# Redesigning a nanobody against a Lactobacillus cysteine desulfurase

The target is a cysteine desulfurase from an unclassified Lactobacillus, possibly a single domain of it: MLKEVNTIKGDDKSYRVNKNIKRYSLTDVGFAKTKRGNFVMQRSLDPMDPYTAKKKLKIAIDGDLKLLDMSTTDASGLRAIDIFKNTGDKEAIEQYHFLINNLLDREILEIDE

The starting nanobody, numbered sequentially along its chain, is: QVQLQESGGGLVQAGGSLRLSCAASGRTDDLFVMGWFRQAPGKEREFVTAIDLYDGSTNYADSVKGRFTISRDNAKNTAYLQMNSLKPEDTAVYYCAGSTSMAAEGESLYAYWGQGTQVTVSS

Structure prediction before any mutation:
């Protein structure tokens, strides 16, 4: 759900849209604008096997650049999962942090303190 | 502030086909996912299929995979369920559902529901 602050299942950090966000930064990092005016991005959390990606990161930002939705999902892209449950999914966690850090560095997201 | 209305239910013989429609109205810009659930007499309501309205990703229950197809027409704010090779076990009330969440696992994440349409498959 698009909200001012969002947190994926099992994470201890929350995020919001960066106050300095620019529209061109969204397309530069791979967000696509929808017919409804929102920006959406989907990325595999399984970088070595993208055709059989079992886990995905999905992010949406509203057209006014105020609201954020985030989820980590199974292969369907529709069922939320907790990638932090069980220490065995370290690759997905590492890829998640890599993607999020890129969005922080590009001033798209910021940590909600 | 989203209203969902199903149509297309009815009686059909086993092996036949039926197409359900779900028209969304109101604040449809809030929807990320539309889906279908069904409830047979004496059973819990179960997930059938869902579609992401932005990227077109789909998910199907194993019991309908290969026989049912969900699609969308975003210009009409309508989702469709094409049901082929129908079996008596498919007899149920079919509910259209809508979610404002990008991931819509289980029925608890679906905020909007239609009133349901009866599908009856005779042997």
């Amino acid at each position: 759900m698009l909200k001012e602050v969002n947190t994926i299942k099992g994470d201890d950090k929350s995020y919001r849209v960066n106050k300095n966000i620019k529209r061109y930064s969204l397309t530069d990092v791979g967000f696509a604008k929808t017919k409804r005016g929102n920006f959406v991005m989907q990325r595999s959390l399984d970088p070595m096997d993208p055709y059989t990606a079992k886990k995905k990161l999905k992010i949406a930002i509203d057209g006014d650049l105020k609201l954020l939705d985030m989820s980590t999902t199974d292969a369907s892209g529709l069922r939320a999962i907790d990638i932090f449950k069980n220490t065995g999914d370290k690759e997905a966690i590492e890829q998640y942090h890599f993607l999020i850090n890129n969005l922080l560095d590009r001033e798209i997201l910021e940590i909600d303190e | 502030q989203v209203q969902l209305q199903e149509s297309g239910g009815g009686l059909v013989q086993a092996g036949g086909s039926l197409r359900l429609s779900c028209a969304a109205s109101g604040r449809t810009d809030d929807l990320f996912v539309m889906g279908w659930f069904r409830q047979a007499p004496g059973k819990e309501r179960e997930f059938v299929t869902a579609i992401d309205l932005y990227d077109g990703s789909t998910n199907y229950a194993d019991s309908v995979k290969g026989r049912f197809t969900i699609s969308r027409d975003n210009a009409k704010n309508t989702a469709y369920l094409q049901m082929n090779s129908l079996k008596p076990e498919d007899t149920a009330v079919y509910y259209c559902a809508g979610s404002t969440s990008m991931a819509a696992e289980g029925e608890s994440l679906y905020a909007y529901w239609g009133q349901g349409t009866q599908v009856t498959v005779s042997s």

All structures and binding outcomes here come from computation, not experiment.

Mutant 1. For Asp29→Ser/Thr58→Pro/Thr100→Ser, the model expects binding to fall. In the starting nanobody, Asp29 of CDR1 forms a salt bridge with target Arg36, while both threonines only graze the target. Serine cannot supply that charge and proline restricts the backbone, but the mutant has no reliable pose to show which matters.

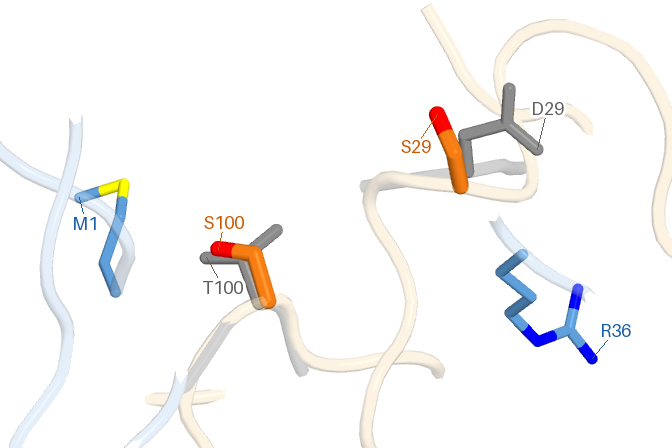
Asp29→Ser and Thr100→Ser near target Met1 and Arg36, with old side chains gray, new ones orange and target residues blue. Dashes in these pictures mark polar contacts in a single prediction; the description keeps to bonds found in a majority of the models.

Mutant 2. With Phe32→Tyr/Ala103→Glu, the predicted association seems to deteriorate sharply. Phe32 in CDR1 rests against target Leu2 and Ala60, and Ala103 in CDR3 against target Ala80. Both replacements bring polar groups to nonpolar contacts, a plausible cost, although the model cannot place this mutant with confidence.

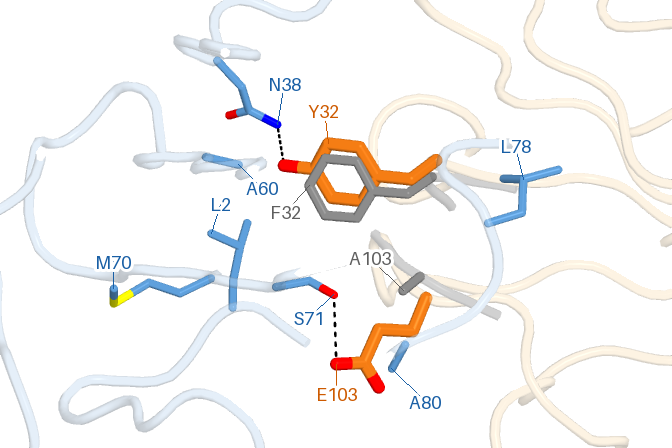
Phe32→Tyr and Ala103→Glu with target residues including Leu2, Ala60 and Ala80.

Mutant 3. Predicted affinity for the Tyr54→Ile/Met102→Phe/Ala104→Ser variant goes far down. Tyr54 in CDR2 lies against target Thr34 and Arg36. In CDR3, Met102 packs against target Lys58, Ile59, Ala60 and Asp69, while Ala104 makes a backbone hydrogen bond with target Leu78. No dependable pose emerges, and the three effects cannot be separated.

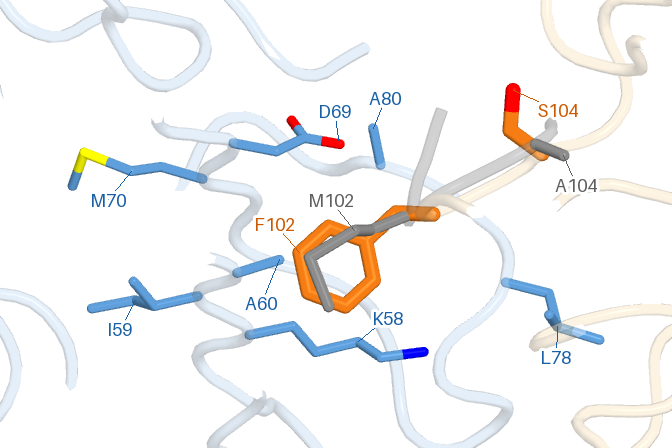
Met102→Phe and Ala104→Ser with target residues including Lys58, Ala60, Asp69 and Leu78.

Mutant 4. Flag on Ala104→Phe: possible large loss of predicted affinity. This replacement alone leaves the binding pose uncertain. Ala104's backbone bonds to that of target Leu78, and so close an approach probably leaves no room for a ring.

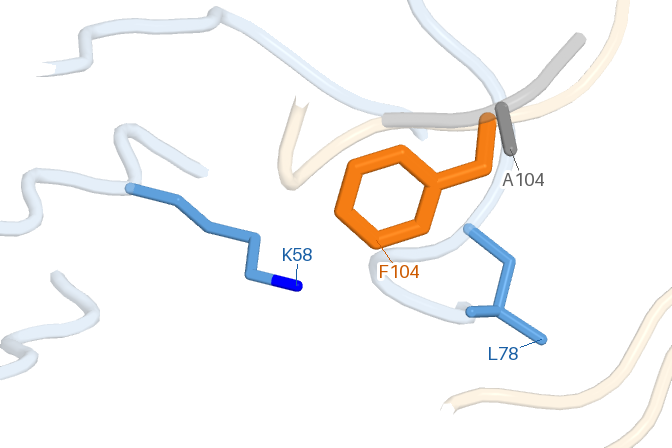
Ala104→Phe beside target Lys58 and Leu78.

Mutant 5. For Ser57→Asp/Glu105→Met, the model expects binding to rise. Ser57 in CDR2 hardly reaches the target, whereas aspartate forms salt bridges with target Lys56 and Lys58 and packs against Ser76 and Gly77. In CDR3, Met105 gives up glutamate's salt bridge to target Lys9, keeps contact with Arg79 and adds nonpolar Leu78. Binder Asn59 also gains a hydrogen bond to target Ser76. Either replacement could be responsible, and both are carried forward.

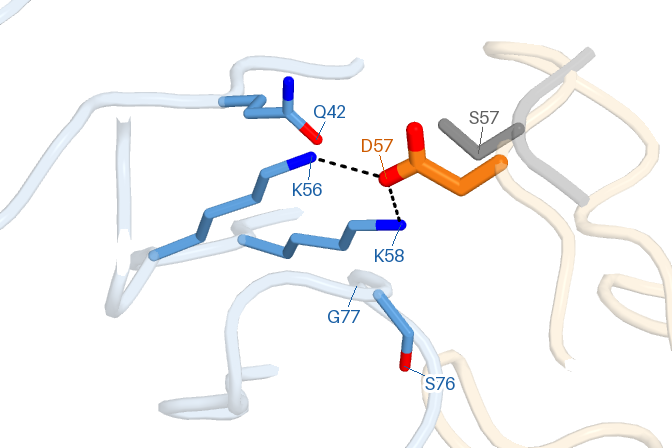
Ser57→Asp with target Gln42, Lys56, Lys58, Ser76 and Gly77.

Mutant 6. With Leu53→Val, the modelled association seems to hold. Neither side chain at this CDR2 position touches the target consistently, which may explain the indifference. The best design so far remains mutant 5.

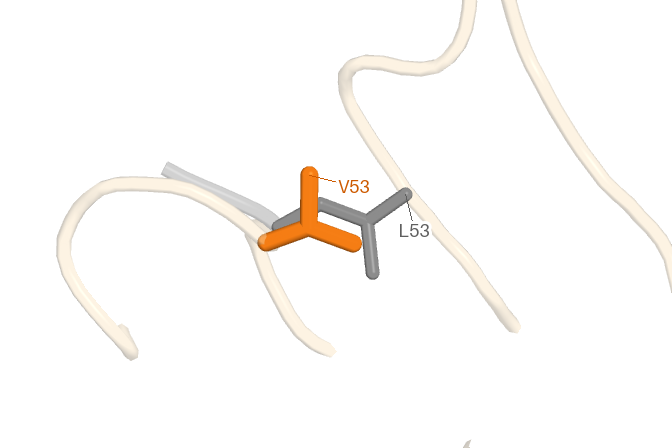
Leu53→Val, with no target residue close enough to draw.

Mutant 7. Predicted affinity for the Thr28→Gly variant goes up. Thr28 by now only brushes target Arg36, and glycine makes no lasting contact. Elsewhere, binder Phe32 reaches target Val40 and framework Asn74 gains a backbone hydrogen bond to target Lys35. Against this, binder Ala103 leaves target Ala80, and binder Arg27 approaches the like-charged target Arg36. Glycine's flexibility may let CDR1 settle better overall. This becomes the best design so far.

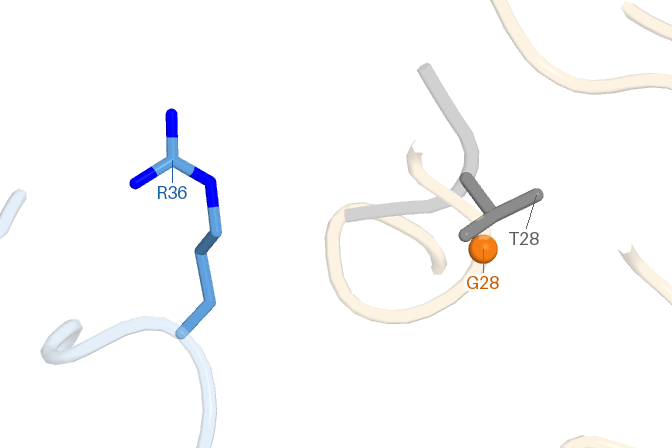
Thr28→Gly near target Arg36.

Mutant 8. Flag on Asn59→Ser: possibly no change in predicted affinity. The shorter CDR2 side chain loses its hydrogen bond and packing with target Ser76 but still meets Leu78. The Ser76 contact therefore seems dispensable, though the replacement is not kept.

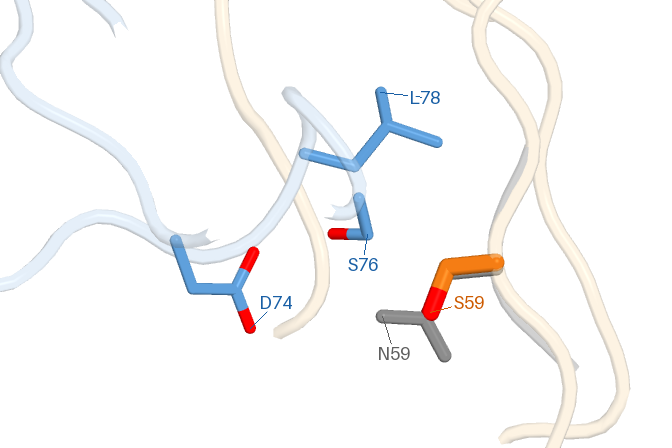
Asn59→Ser with target Asp74, Ser76 and Leu78.

Mutant 9. For Phe32→Val, the model expects binding to fall. The phenylalanine ring spans target Leu2, Val40 and Ala60, while valine holds none of them. Nonpolar character alone is apparently insufficient here without the reach to cover the patch.

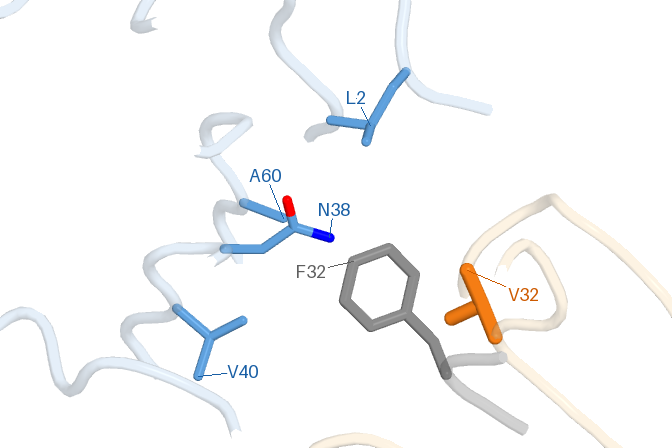
Phe32→Val with target Leu2, Asn38, Val40 and Ala60.

Mutant 10. With Arg27→Trp/Val33→Ile/Asp57→Ser, the predicted association seems to deteriorate greatly. Trp27 removes a like-charge pairing but finds no stable contact, and Ile33 meets target Leu78 as valine does. Ser57 forfeits the salt bridges to target Lys56 and Lys58, and binder Asp55 loses its own to Lys58. The lost charge pairs are the likeliest cause, though not isolated.

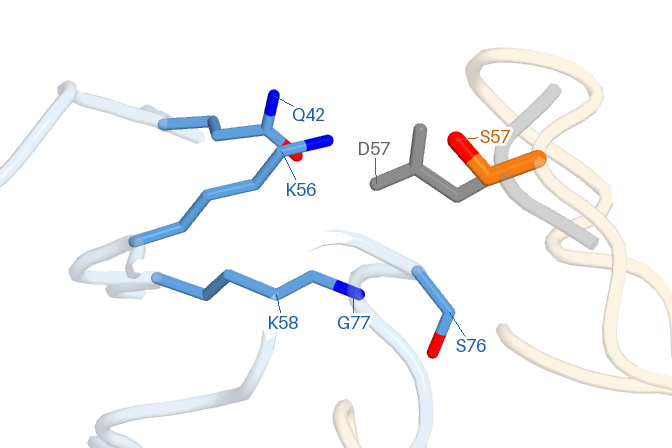
Asp57→Ser with target Gln42, Lys56, Lys58, Ser76 and Gly77.

Mutant 11. Predicted affinity for the Leu53→Val/Thr100→Ile variant stays about the same. Val53 again makes no regular contact. In CDR3, isoleucine packs against target Met1, which threonine only skims, but binder Phe32 slips off target Val40. These changes may cancel, and mutant 7 remains the best design so far.

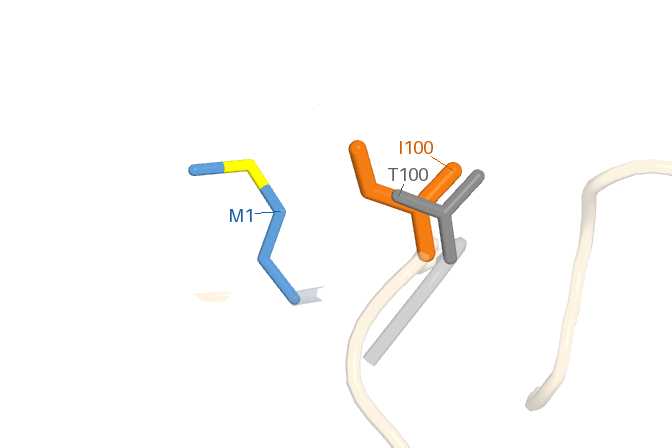
Thr100→Ile beside target Met1.

Mutant 12. Flag on Phe32→Val/Leu53→Val: possible loss of predicted affinity. Val32 again abandons target Leu2, Val40 and Ala60, while Val53 just grazes target Arg36. New hydrogen bonds to Arg36 appear, but the backbone bonds to target Lys35 and Leu78 vanish. Mutants 6 and 9 point to the missing ring as the cause.

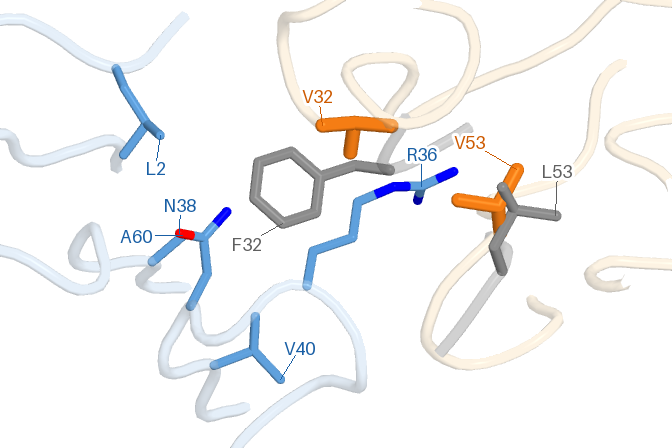
Phe32→Val and Leu53→Val with target Leu2, Arg36, Asn38, Val40 and Ala60.

Mutant 13. For Asp57→Ser/Met105→Asp, the model expects binding to fall steeply. Ser57 again gives up both lysine salt bridges. Asp105 gains one with target Arg79 but loses target Leu78, as does binder Ala103. The new charge pair evidently cannot cover these losses. Both mutants that restore Ser57 fare much worse, suggesting that the aspartate matters.

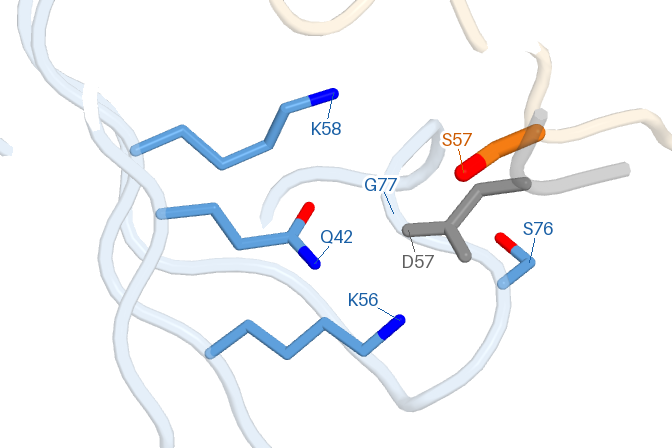
Asp57→Ser near target Lys56, Lys58, Ser76 and Gly77.

Mutant 14. With Leu53→Val/Tyr54→Asn/Thr100→Ile, the modelled association seems to improve. Val53 stays clear of the target, and Ile100 packs against target Met1. Tyr54 touches target Thr34 and Val40, while asparagine keeps only Thr34. Mutant 11 differs only in retaining tyrosine, so Asn54 appears decisive in this background, although the contacts do not explain why. All three replacements are carried forward.

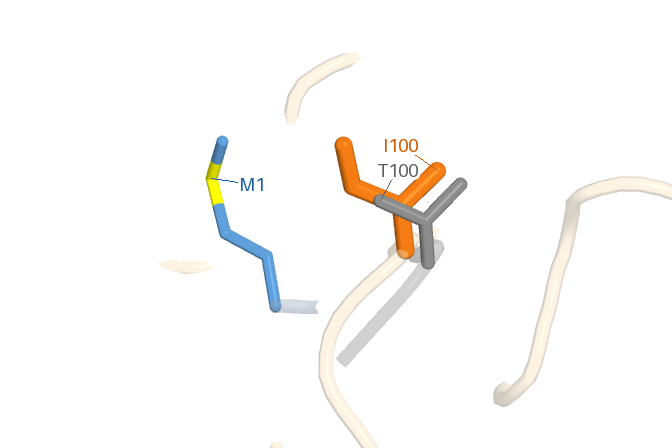
Thr100→Ile next to target Met1.

Mutant 15. Predicted affinity for the Ile51→Asp variant goes far down. Both side chains make only marginal contact with target Leu78, so the interface offers little explanation. This CDR2 isoleucine usually faces the nanobody's core, where a charge could unsettle the loop.

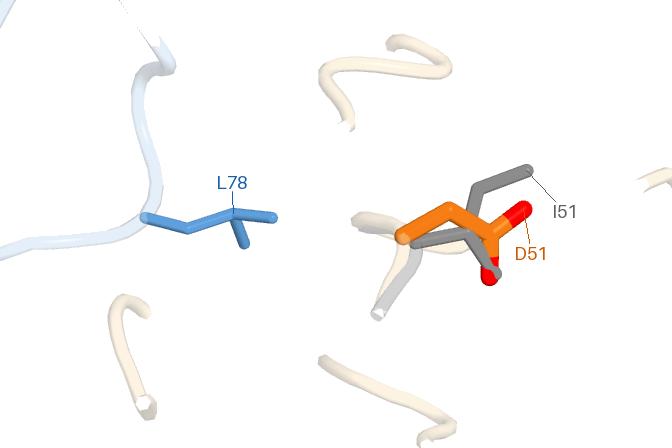
Ile51→Asp near target Leu78.

Mutant 16. Flag on Asp30→Trp: possible loss of predicted affinity. Asp30 in CDR1 forms a salt bridge with target Arg36, which tryptophan scarcely touches. Aromatic rings can stack on arginine, but here the negative charge seems more useful.

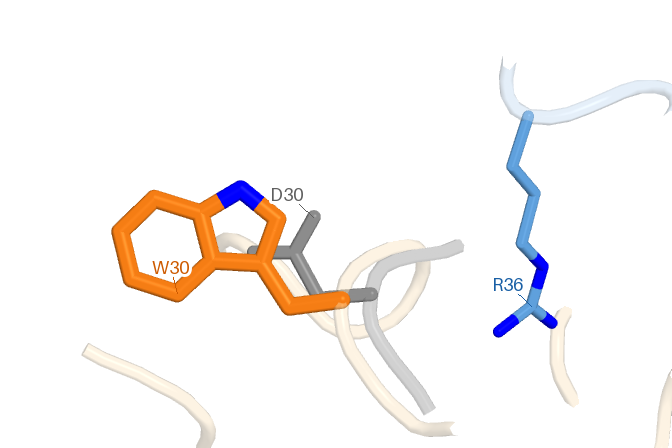
Asp30→Trp beside target Arg36.

Mutant 17. For Asp29→Gln/Asn59→Ser/Ala103→Ile, the model expects binding to fall sharply. In the best design so far, Asp29 forms a salt bridge with target Lys35, and both Asn59 and Ala103 touch target Leu78. The mutant has no trustworthy pose. Since Ser59 is tolerated in mutant 8, the lost charge at 29 or added bulk at 103 is the likelier cause.

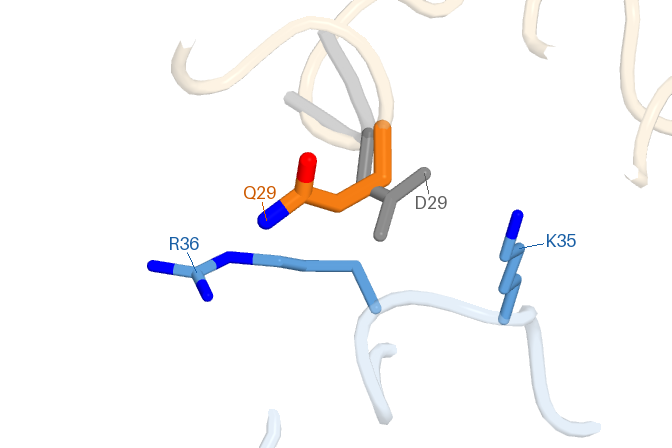
Asp29→Gln near target Lys35 and Arg36, with the variant laid onto the earlier design's pose.

Mutant 18. With Met102→Ile, the predicted association seems to hold. Isoleucine keeps the backbone hydrogen bond to target Asp69 and the packing against Lys58, Ile59 and Asp69, while trading Ala60 for Met70 and Ser71. Either aliphatic side chain appears to fit, and methionine stays.

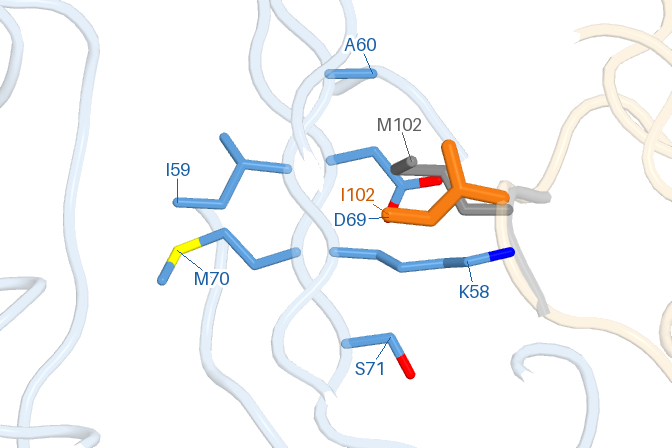
Met102→Ile with target Lys58, Ile59, Ala60, Asp69, Met70 and Ser71.

The best design overall is mutant 14, carrying Thr28→Gly/Leu53→Val/Tyr54→Asn/Ser57→Asp/Thr100→Ile/Glu105→Met. It has a confidently modelled interface and is predicted to bind far better than the starting nanobody.

Its sequence is: QVQLQESGGGLVQAGGSLRLSCAASGRGDDLFVMGWFRQAPGKEREFVTAIDVNDGDTNYADSVKGRFTISRDNAKNTAYLQMNSLKPEDTAVYYCAGSISMAAMGESLYAYWGQGTQVTVSS

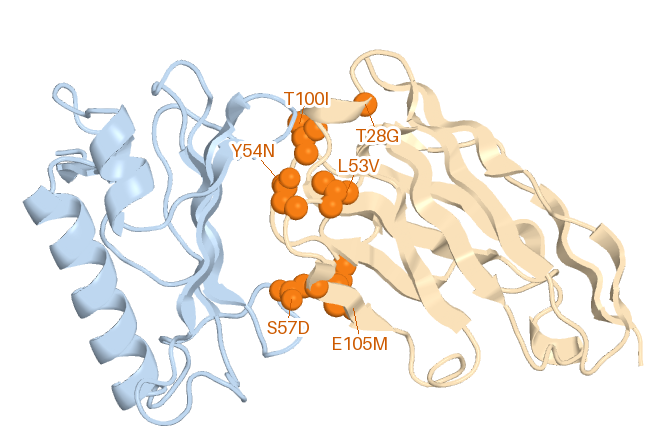
The final complex, with the target pale blue, the binder pale orange and side chains that differ from the start as orange spheres.

Against this target, the predictions favor acidic side chains facing two basic patches. Binder Asp29 and Asp30 pair with target Lys35 and Arg36. Binder Asp52, Asp55 and Asp57 gather around target Lys58, with Asp57 also reaching Lys56.

They also favor nonpolar side chains of the appropriate size: phenylalanine at binder position 32 over target Leu2 and Ala60, and methionine or isoleucine at 102 against target Lys58, Ile59 and Asp69. Binder Val33, Ala103 and Met105 surround target Leu78, and a small Ala104 bonds to its backbone. Glycine at 28 helps, as does asparagine at 54 alongside Val53 and Ile100, while positions 53 and 59 tolerate the smaller residues tried.

The predictions disfavor shrinking Phe32, placing a ring at 104, charging position 51 and replacing Asp30 with tryptophan. Removing the charge at 29 or 57 and enlarging Ala103 also look risky, although those replacements appear only in combination with others.